# A nanobody against an addiction module antitoxin, swap by swap

An aspartate stood out at this site, a negative charge on a helix between a hydrophobic patch and an exposed strand. It belonged to the target, a Terrabacteria group protein annotated as an addiction module antitoxin. All structures and binding changes here were computed, with nothing measured at the bench.

Target, possibly a single domain: MYRVEISPAADRDLEKLKSRIRMQDFEQLRNAVRSLAEEPRPRGVRKIRGTKKAYRIRVGNYRVVYDVYDSDNLVLILQIARRSETTYRQ

Starting nanobody: EVQLVESGGGVVQPGRSLRLSCAASGFFFSFSVMHWVRQAPGKGLEWIGNINQAGSTEYNPSLKSLVTISRDDSTNTLYLQMNSLRAEDTAIYYCARILIRYGNHSYWGKGTLVTVSS

Co-folded model of the target and the binder:
Amino acid sequence: MYRVEISPAADRDLEKLKSRIRMQDFEQLRNAVRSLAEEPRPRGVRKIRGTKKAYRIRVGNYRVVYDVYDSDNLVLILQIARRSETTYRQ
Amino acid sequence: EVQLVESGGGVVQPGRSLRLSCAASGFFFSFSVMHWVRQAPGKGLEWIGNINQAGSTEYNPSLKSLVTISRDDSTNTLYLQMNSLRAEDTAIYYCARILIRYGNHSYWGKGTLVTVSS
């Protein structure tokens, strides 16, 4: 089972989202993070081109970007962003 | 601001059990791996164990039979159950959010003192 860590950048992403995020979407994000501990490469995952260990998953209206360090049993969440056209605001 | 506040420490008799709590705020507790660490008087830090987001635990092998870590994500609370306490379990007990790749962003509580004495 993998340890899932939240990077400082992803912490800041969550802080920015907390006032706008619906409870249902927050729960979907929490469940997705929990599931990465068991399976870091779930069905539908996309590997990020040009990287050795970076992946992206879709979680409802959100995208989660993370690195996988298999030798350390570690998933590092790098970014949590809304998938809408407004994602370029960040 | 991140806050980790341990409680439940105090003076206990040998052979008794004790449950420590850690109230977390200022970060997304349910997204985090949480740790317990202790420091006996005049000694270095001793890692007790951790618990991940799925509730899976890892323990220091020397303490594995004596402790249980649990979490309640609905109240943002981390717990440490300690059984059959001995004098050598006297220590300050800390909860922590430790980030291996971002050590500068690890957060520690101020600790709660447990004294095992007759």

Numbering runs sequentially along each chain, with no antibody scheme. Each mutant was made from, and compared with, the incumbent, the best design up to that point.

## CDR1 and the helical face

F31Y gave a large predicted loss. The binder's Phe31 had nestled among target Ile6, Leu14, Phe26, Leu29, Arg30 and Val33, whereas the mutant could not be placed reliably. This mostly greasy pocket probably had no partner for a buried hydroxyl.

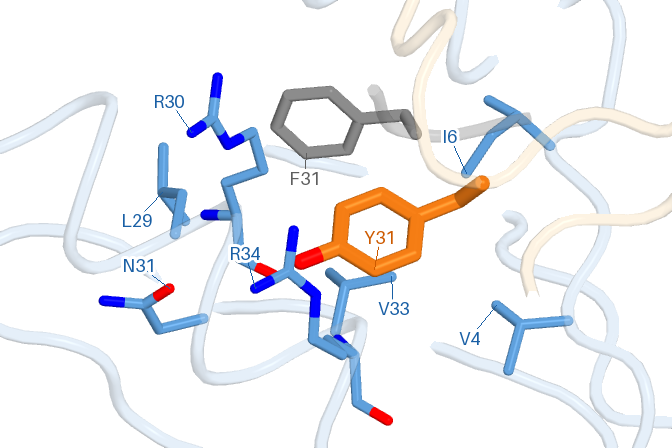
F31Y near target Ile6, Leu29 and Val33, with the old side chain gray, the new one orange and target residues blue. Only one of the repeated predictions is pictured each time, with dashes for its possible hydrogen bonds; the text goes by what most predictions agree on, which may be fewer bonds.

S32Y outperformed the incumbent by a wide margin in silico and was kept. Serine had made no consistent contact, but tyrosine reached target Ile6 and Leu14 and hydrogen-bonded to Asp11. A ring with a polar tip seemed well suited to this border between hydrophobic and charged surface. The binder's Gly26 also gained a backbone hydrogen bond to target Lys18.

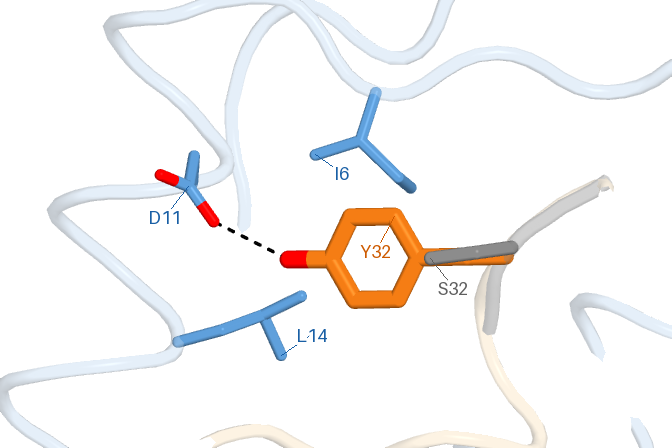
S32Y with target Ile6, Asp11 and Leu14.

With G26D, predicted binding was essentially unchanged, so glycine stayed. Both residues bonded to target Lys18 through the backbone, and the added carboxylate formed no salt bridge, which may be why it brought nothing.

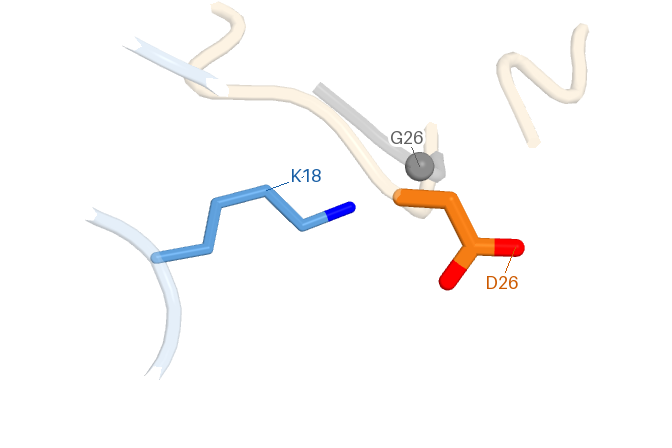
G26D beside target Lys18.

## Around the target's first strand

I98W, in CDR3, made the modelled interaction much weaker. Neither residue touched the target consistently, so the contacts offered no explanation. The bulky indole may have disturbed the loop itself.

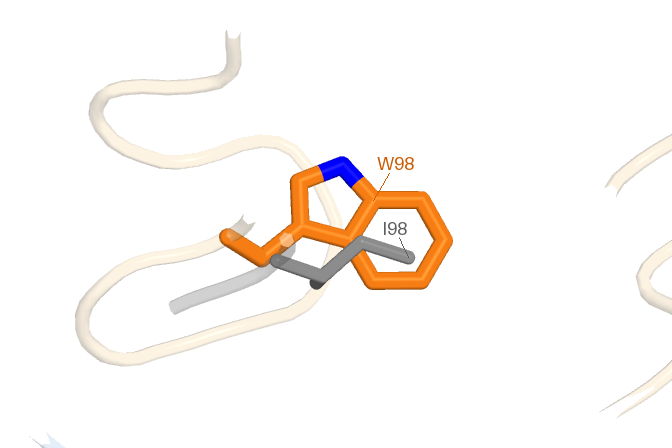
I98W, with no target residue near enough to draw.

V33F/H105L underperformed badly in silico. In CDR1, Phe33 kept valine's contact with target Arg3 and added Val4, while in CDR3, Leu105 lay against target Pro8 as histidine had. Crowding by the new ring or loss of histidine's polarity could have been responsible, but the pair left that open.

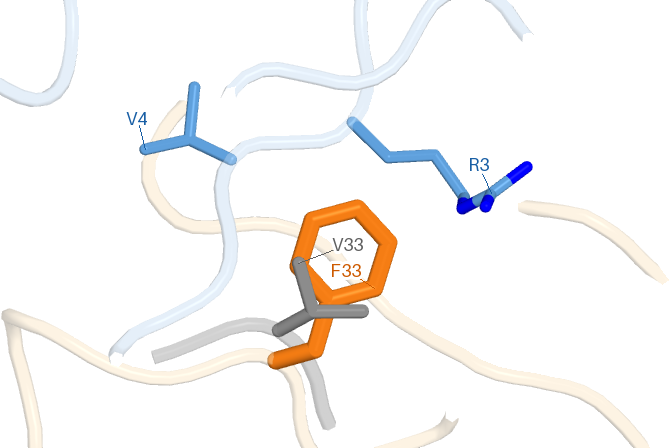
V33F with target Arg3 and Val4.

Predicted binding was sharply reduced for A54G/H105L. Ala54 in CDR2 had only grazed target Met1, Arg34, Ala37 and Glu38, and glycine grazed Arg34 alone. Leu105 again met target Pro8. The recurrence of H105L made it a suspect, though it was not tested by itself.

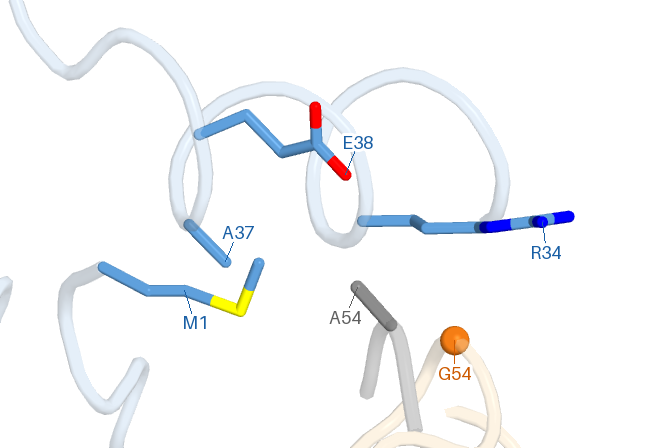
A54G near target Met1, Arg34, Ala37 and Glu38.

## The surface around target Leu14 and Asp11

F28G brought a large predicted loss. The CDR1 ring had covered target Leu14, Lys18 and Phe26, and glycine held none of them. The binder's Gly26 also lost its bond to Lys18, and its Tyr32 lost touch with Leu14, suggesting that Phe28 helped seat the whole loop.

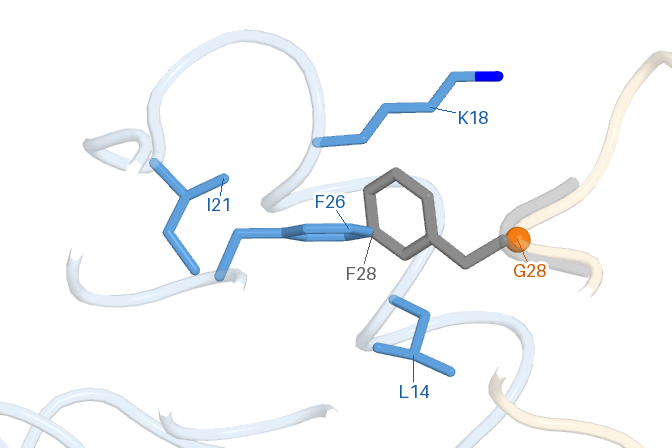
F28G with target Leu14, Lys18, Ile21 and Phe26.

Under R97H/Y102F, both in CDR3, the modelled interaction got far weaker. Arg97 had formed a salt bridge with target Asp11, which the shorter, mostly neutral histidine hardly reached. Phe102 kept tyrosine's contacts with target Ser7 and Pro8 but lost Leu76, and the backbone hydrogen bond from binder Ile100 to target Glu5 disappeared. Either swap could have contributed.

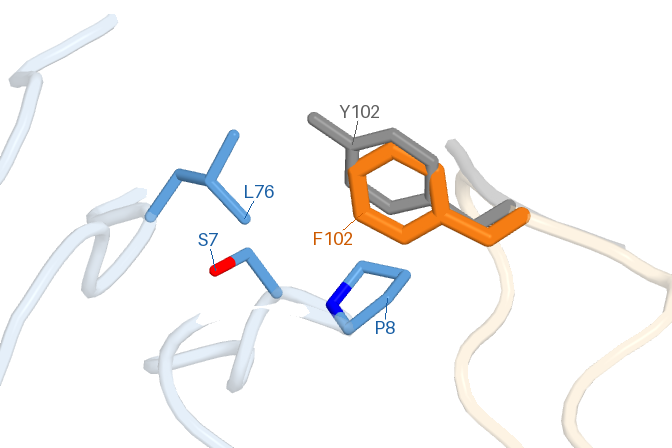
Y102F with target Ser7, Pro8 and Leu76.

Y32K/Q53I fell far behind the incumbent in silico, with no trustworthy placement on the target. It removed the Tyr32 ring and hydroxyl together with CDR2's Gln53, which had hydrogen-bonded to the backbone of target Val4 and leaned on Val33 and Arg34. An isoleucine side chain cannot make that bond, and lysine is a poor stand-in for a ring, so both were plausible culprits.

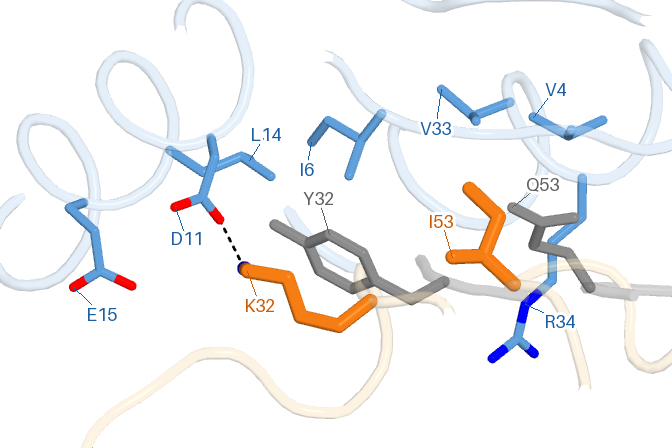
Y32K/Q53I among target Val4, Ile6, Asp11, Leu14, Val33 and Arg34.

F28R/R97K greatly reduced predicted binding, and this complex was also too uncertain to interpret. Arginine put a charge where Phe28 had met target Leu14 and Phe26, close to the positive Lys18. Lysine retained Arg97's charge but offered target Asp11 less reach. The two effects could not be separated.

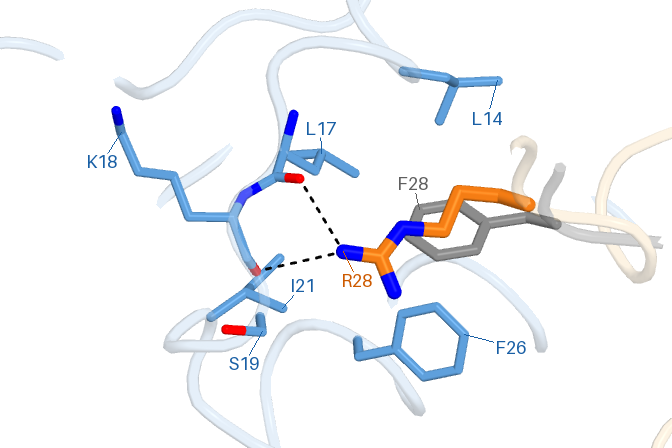
F28R near target Leu14, Lys18 and Phe26.

## CDR3, its neighbours and the strand at target Glu5

R101K produced a predicted gain and joined S32Y in the incumbent. Lysine kept arginine's contacts with target Tyr69 and Leu74, gave up the salt bridge to Asp72 and gained a backbone hydrogen bond to Glu5. A better fit along the strand may have been worth more than that ion pair.

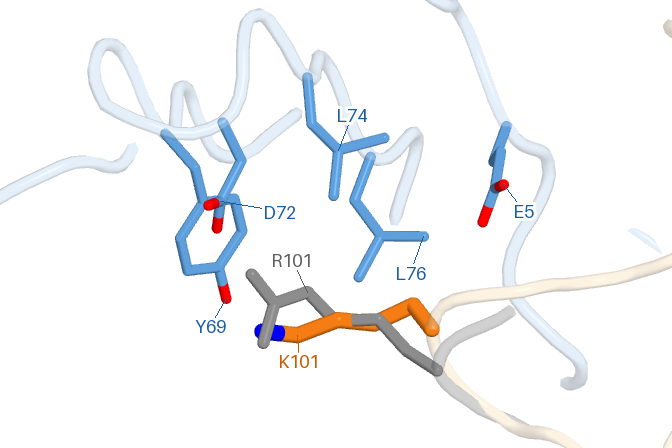
R101K with target Glu5, Tyr69, Asp72 and Leu74.

With A54G/I98L the modelled interaction got much stronger, and both swaps were carried forward. Gly54 skimmed target Arg34 as alanine had, Leu98 now brushed target Glu5, and the binder's His105 gained a hydrogen bond to target Asp11. Such faint direct contacts suggested an effect on loop shape, though neither swap could be credited alone. Since A54G was acceptable here, H105L looked the likelier cause of their earlier joint loss.

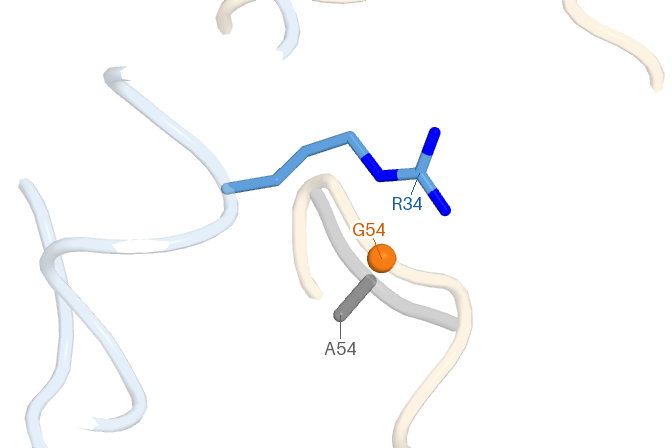
A54G beside target Arg34.

## The binder's partners for target Asp11

F27E/R97Q led to a steep predicted loss. Position 27 in CDR1 stayed at the fringe near target Lys18, while neutral Gln97 lost the salt bridge to target Asp11. Binder Tyr107 picked up a hydrogen bond to that aspartate, but Leu99, Ile100 and Lys101 all lost their interactions with target Glu5. That pattern pointed toward Arg97's removal without isolating it.

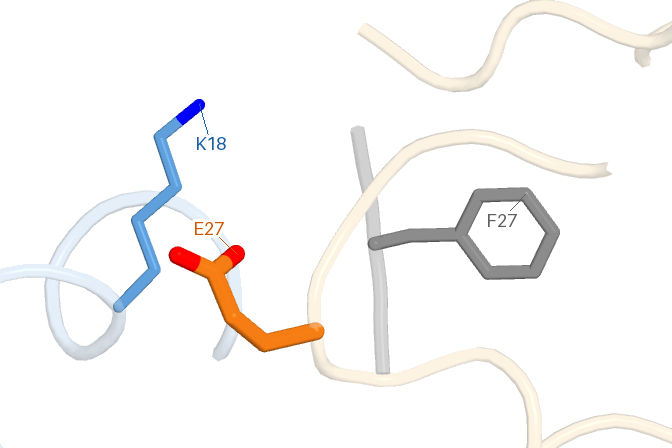
F27E near target Lys18, with the old binder laid onto the new pose.

Y32S/H105L underperformed heavily in silico. Returning to serine gave up the tyrosine's contacts with target Ile6, Leu14 and Asp11. Leu105 still touched target Pro8 but could not replace histidine's hydrogen bond to Asp11. Stripping these polar partners from the carboxylate probably accounted for part of the drop.

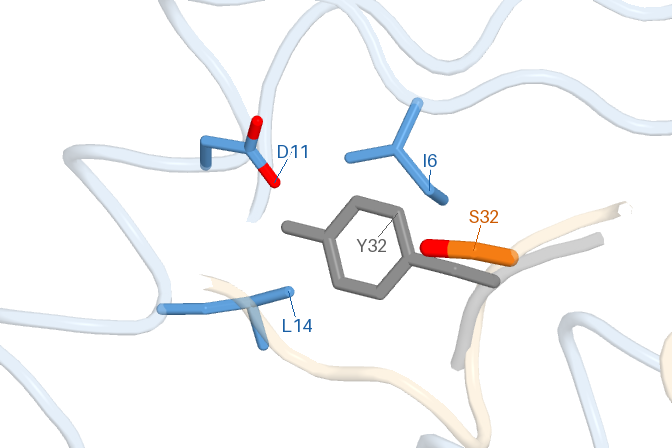
Y32S with target Ile6, Asp11 and Leu14.

## The sheet surface and the helical pocket

K101F left predicted binding much reduced. Phenylalanine retained target Leu74 but lost Tyr69 and the backbone bond to Glu5, and binder His105 no longer bonded to target Asp11. A rigid ring apparently fitted less well than a slender, flexible chain.

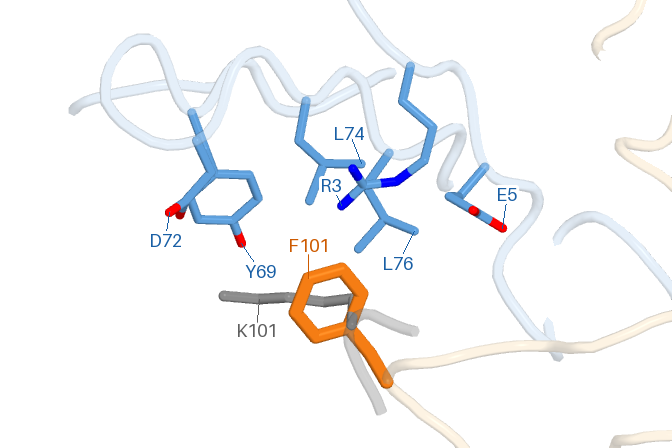
K101F with target Glu5, Tyr69, Asp72 and Leu74.

F31M/N52L came out about level in silico and was not adopted. Met31 touched the same target residues as phenylalanine: Leu14, Phe26, Leu29, Arg30 and Val33. In CDR2, Leu52 rested against target Met1 and Arg3, where asparagine had made only glancing contact with Met1 and Ala37. Meanwhile binder Gln53 and Ser56 lost contact with target Arg34 and Met1, respectively. The pocket seemed to accept another nonpolar side chain, although opposing effects may have cancelled.

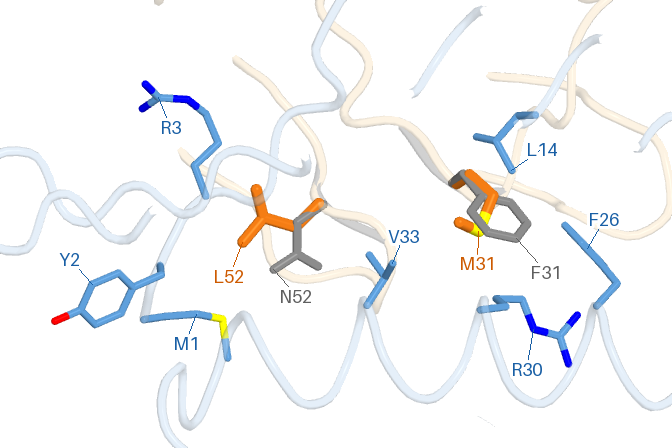
F31M/N52L among target Met1, Arg3, Leu14, Phe26, Arg30 and Val33.

K101I weakened the modelled interaction, so lysine stayed. Isoleucine preserved the backbone bond to target Glu5 and the contacts with Tyr69 and Leu74, even adding Leu76. However, binder His105 lost its bond to target Asp11, and binder Ser56 parted from target Met1. Branching may have shifted the loop, or a positive charge may have been useful near target Glu5 and Asp72.

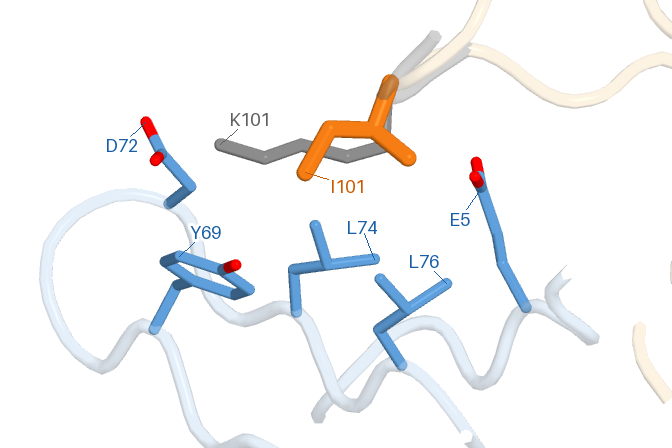
K101I with target Glu5, Tyr69, Leu74 and Leu76.

## The whole interface

The best design carried S32Y/A54G/I98L/R101K and far outperformed the starting nanobody in silico, with a confidently predicted interface.

Final nanobody: EVQLVESGGGVVQPGRSLRLSCAASGFFFSFYVMHWVRQAPGKGLEWIGNINQGGSTEYNPSLKSLVTISRDDSTNTLYLQMNSLRAEDTAIYYCARLLIKYGNHSYWGKGTLVTVSS

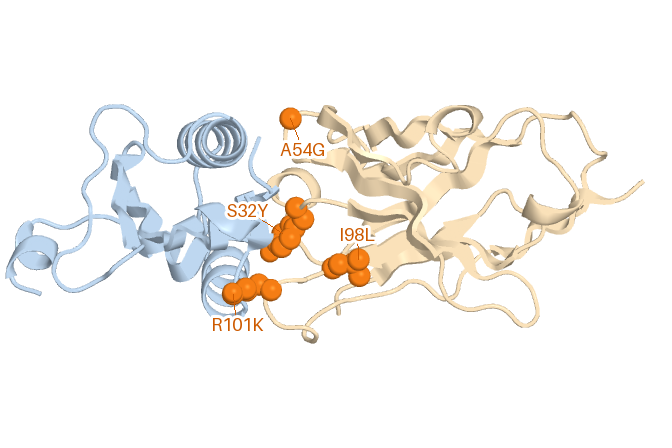
The final complex, with the target pale blue, the binder pale orange and side chains that differ from the start as orange spheres.

The predictions favored a hydrophobic CDR1 against the target's helices: phenylalanine at binder position 28, phenylalanine or perhaps methionine at 31, and tyrosine at 32 to span target Leu14 and Asp11. That aspartate was best served by the binder's Tyr32, Arg97 and His105 together. Along the target's first strand, the favored design hydrogen-bonded through Gln53 and the CDR3 backbone, with lysine the best residue tried at 101 and Gly54 and Leu98 helpful as a pair.

The predictions argued against a hydroxyl on the binder's ring at 31, glycine at 28, tryptophan at 98, and phenylalanine or isoleucine at 101. Every mutant that replaced Arg97 or His105 also fared poorly, though always alongside another swap. Extra hydrophobic contact alone was no assurance of a predicted gain, and the best models kept the pocket filled and the bonds to target Asp11 and Glu5 intact.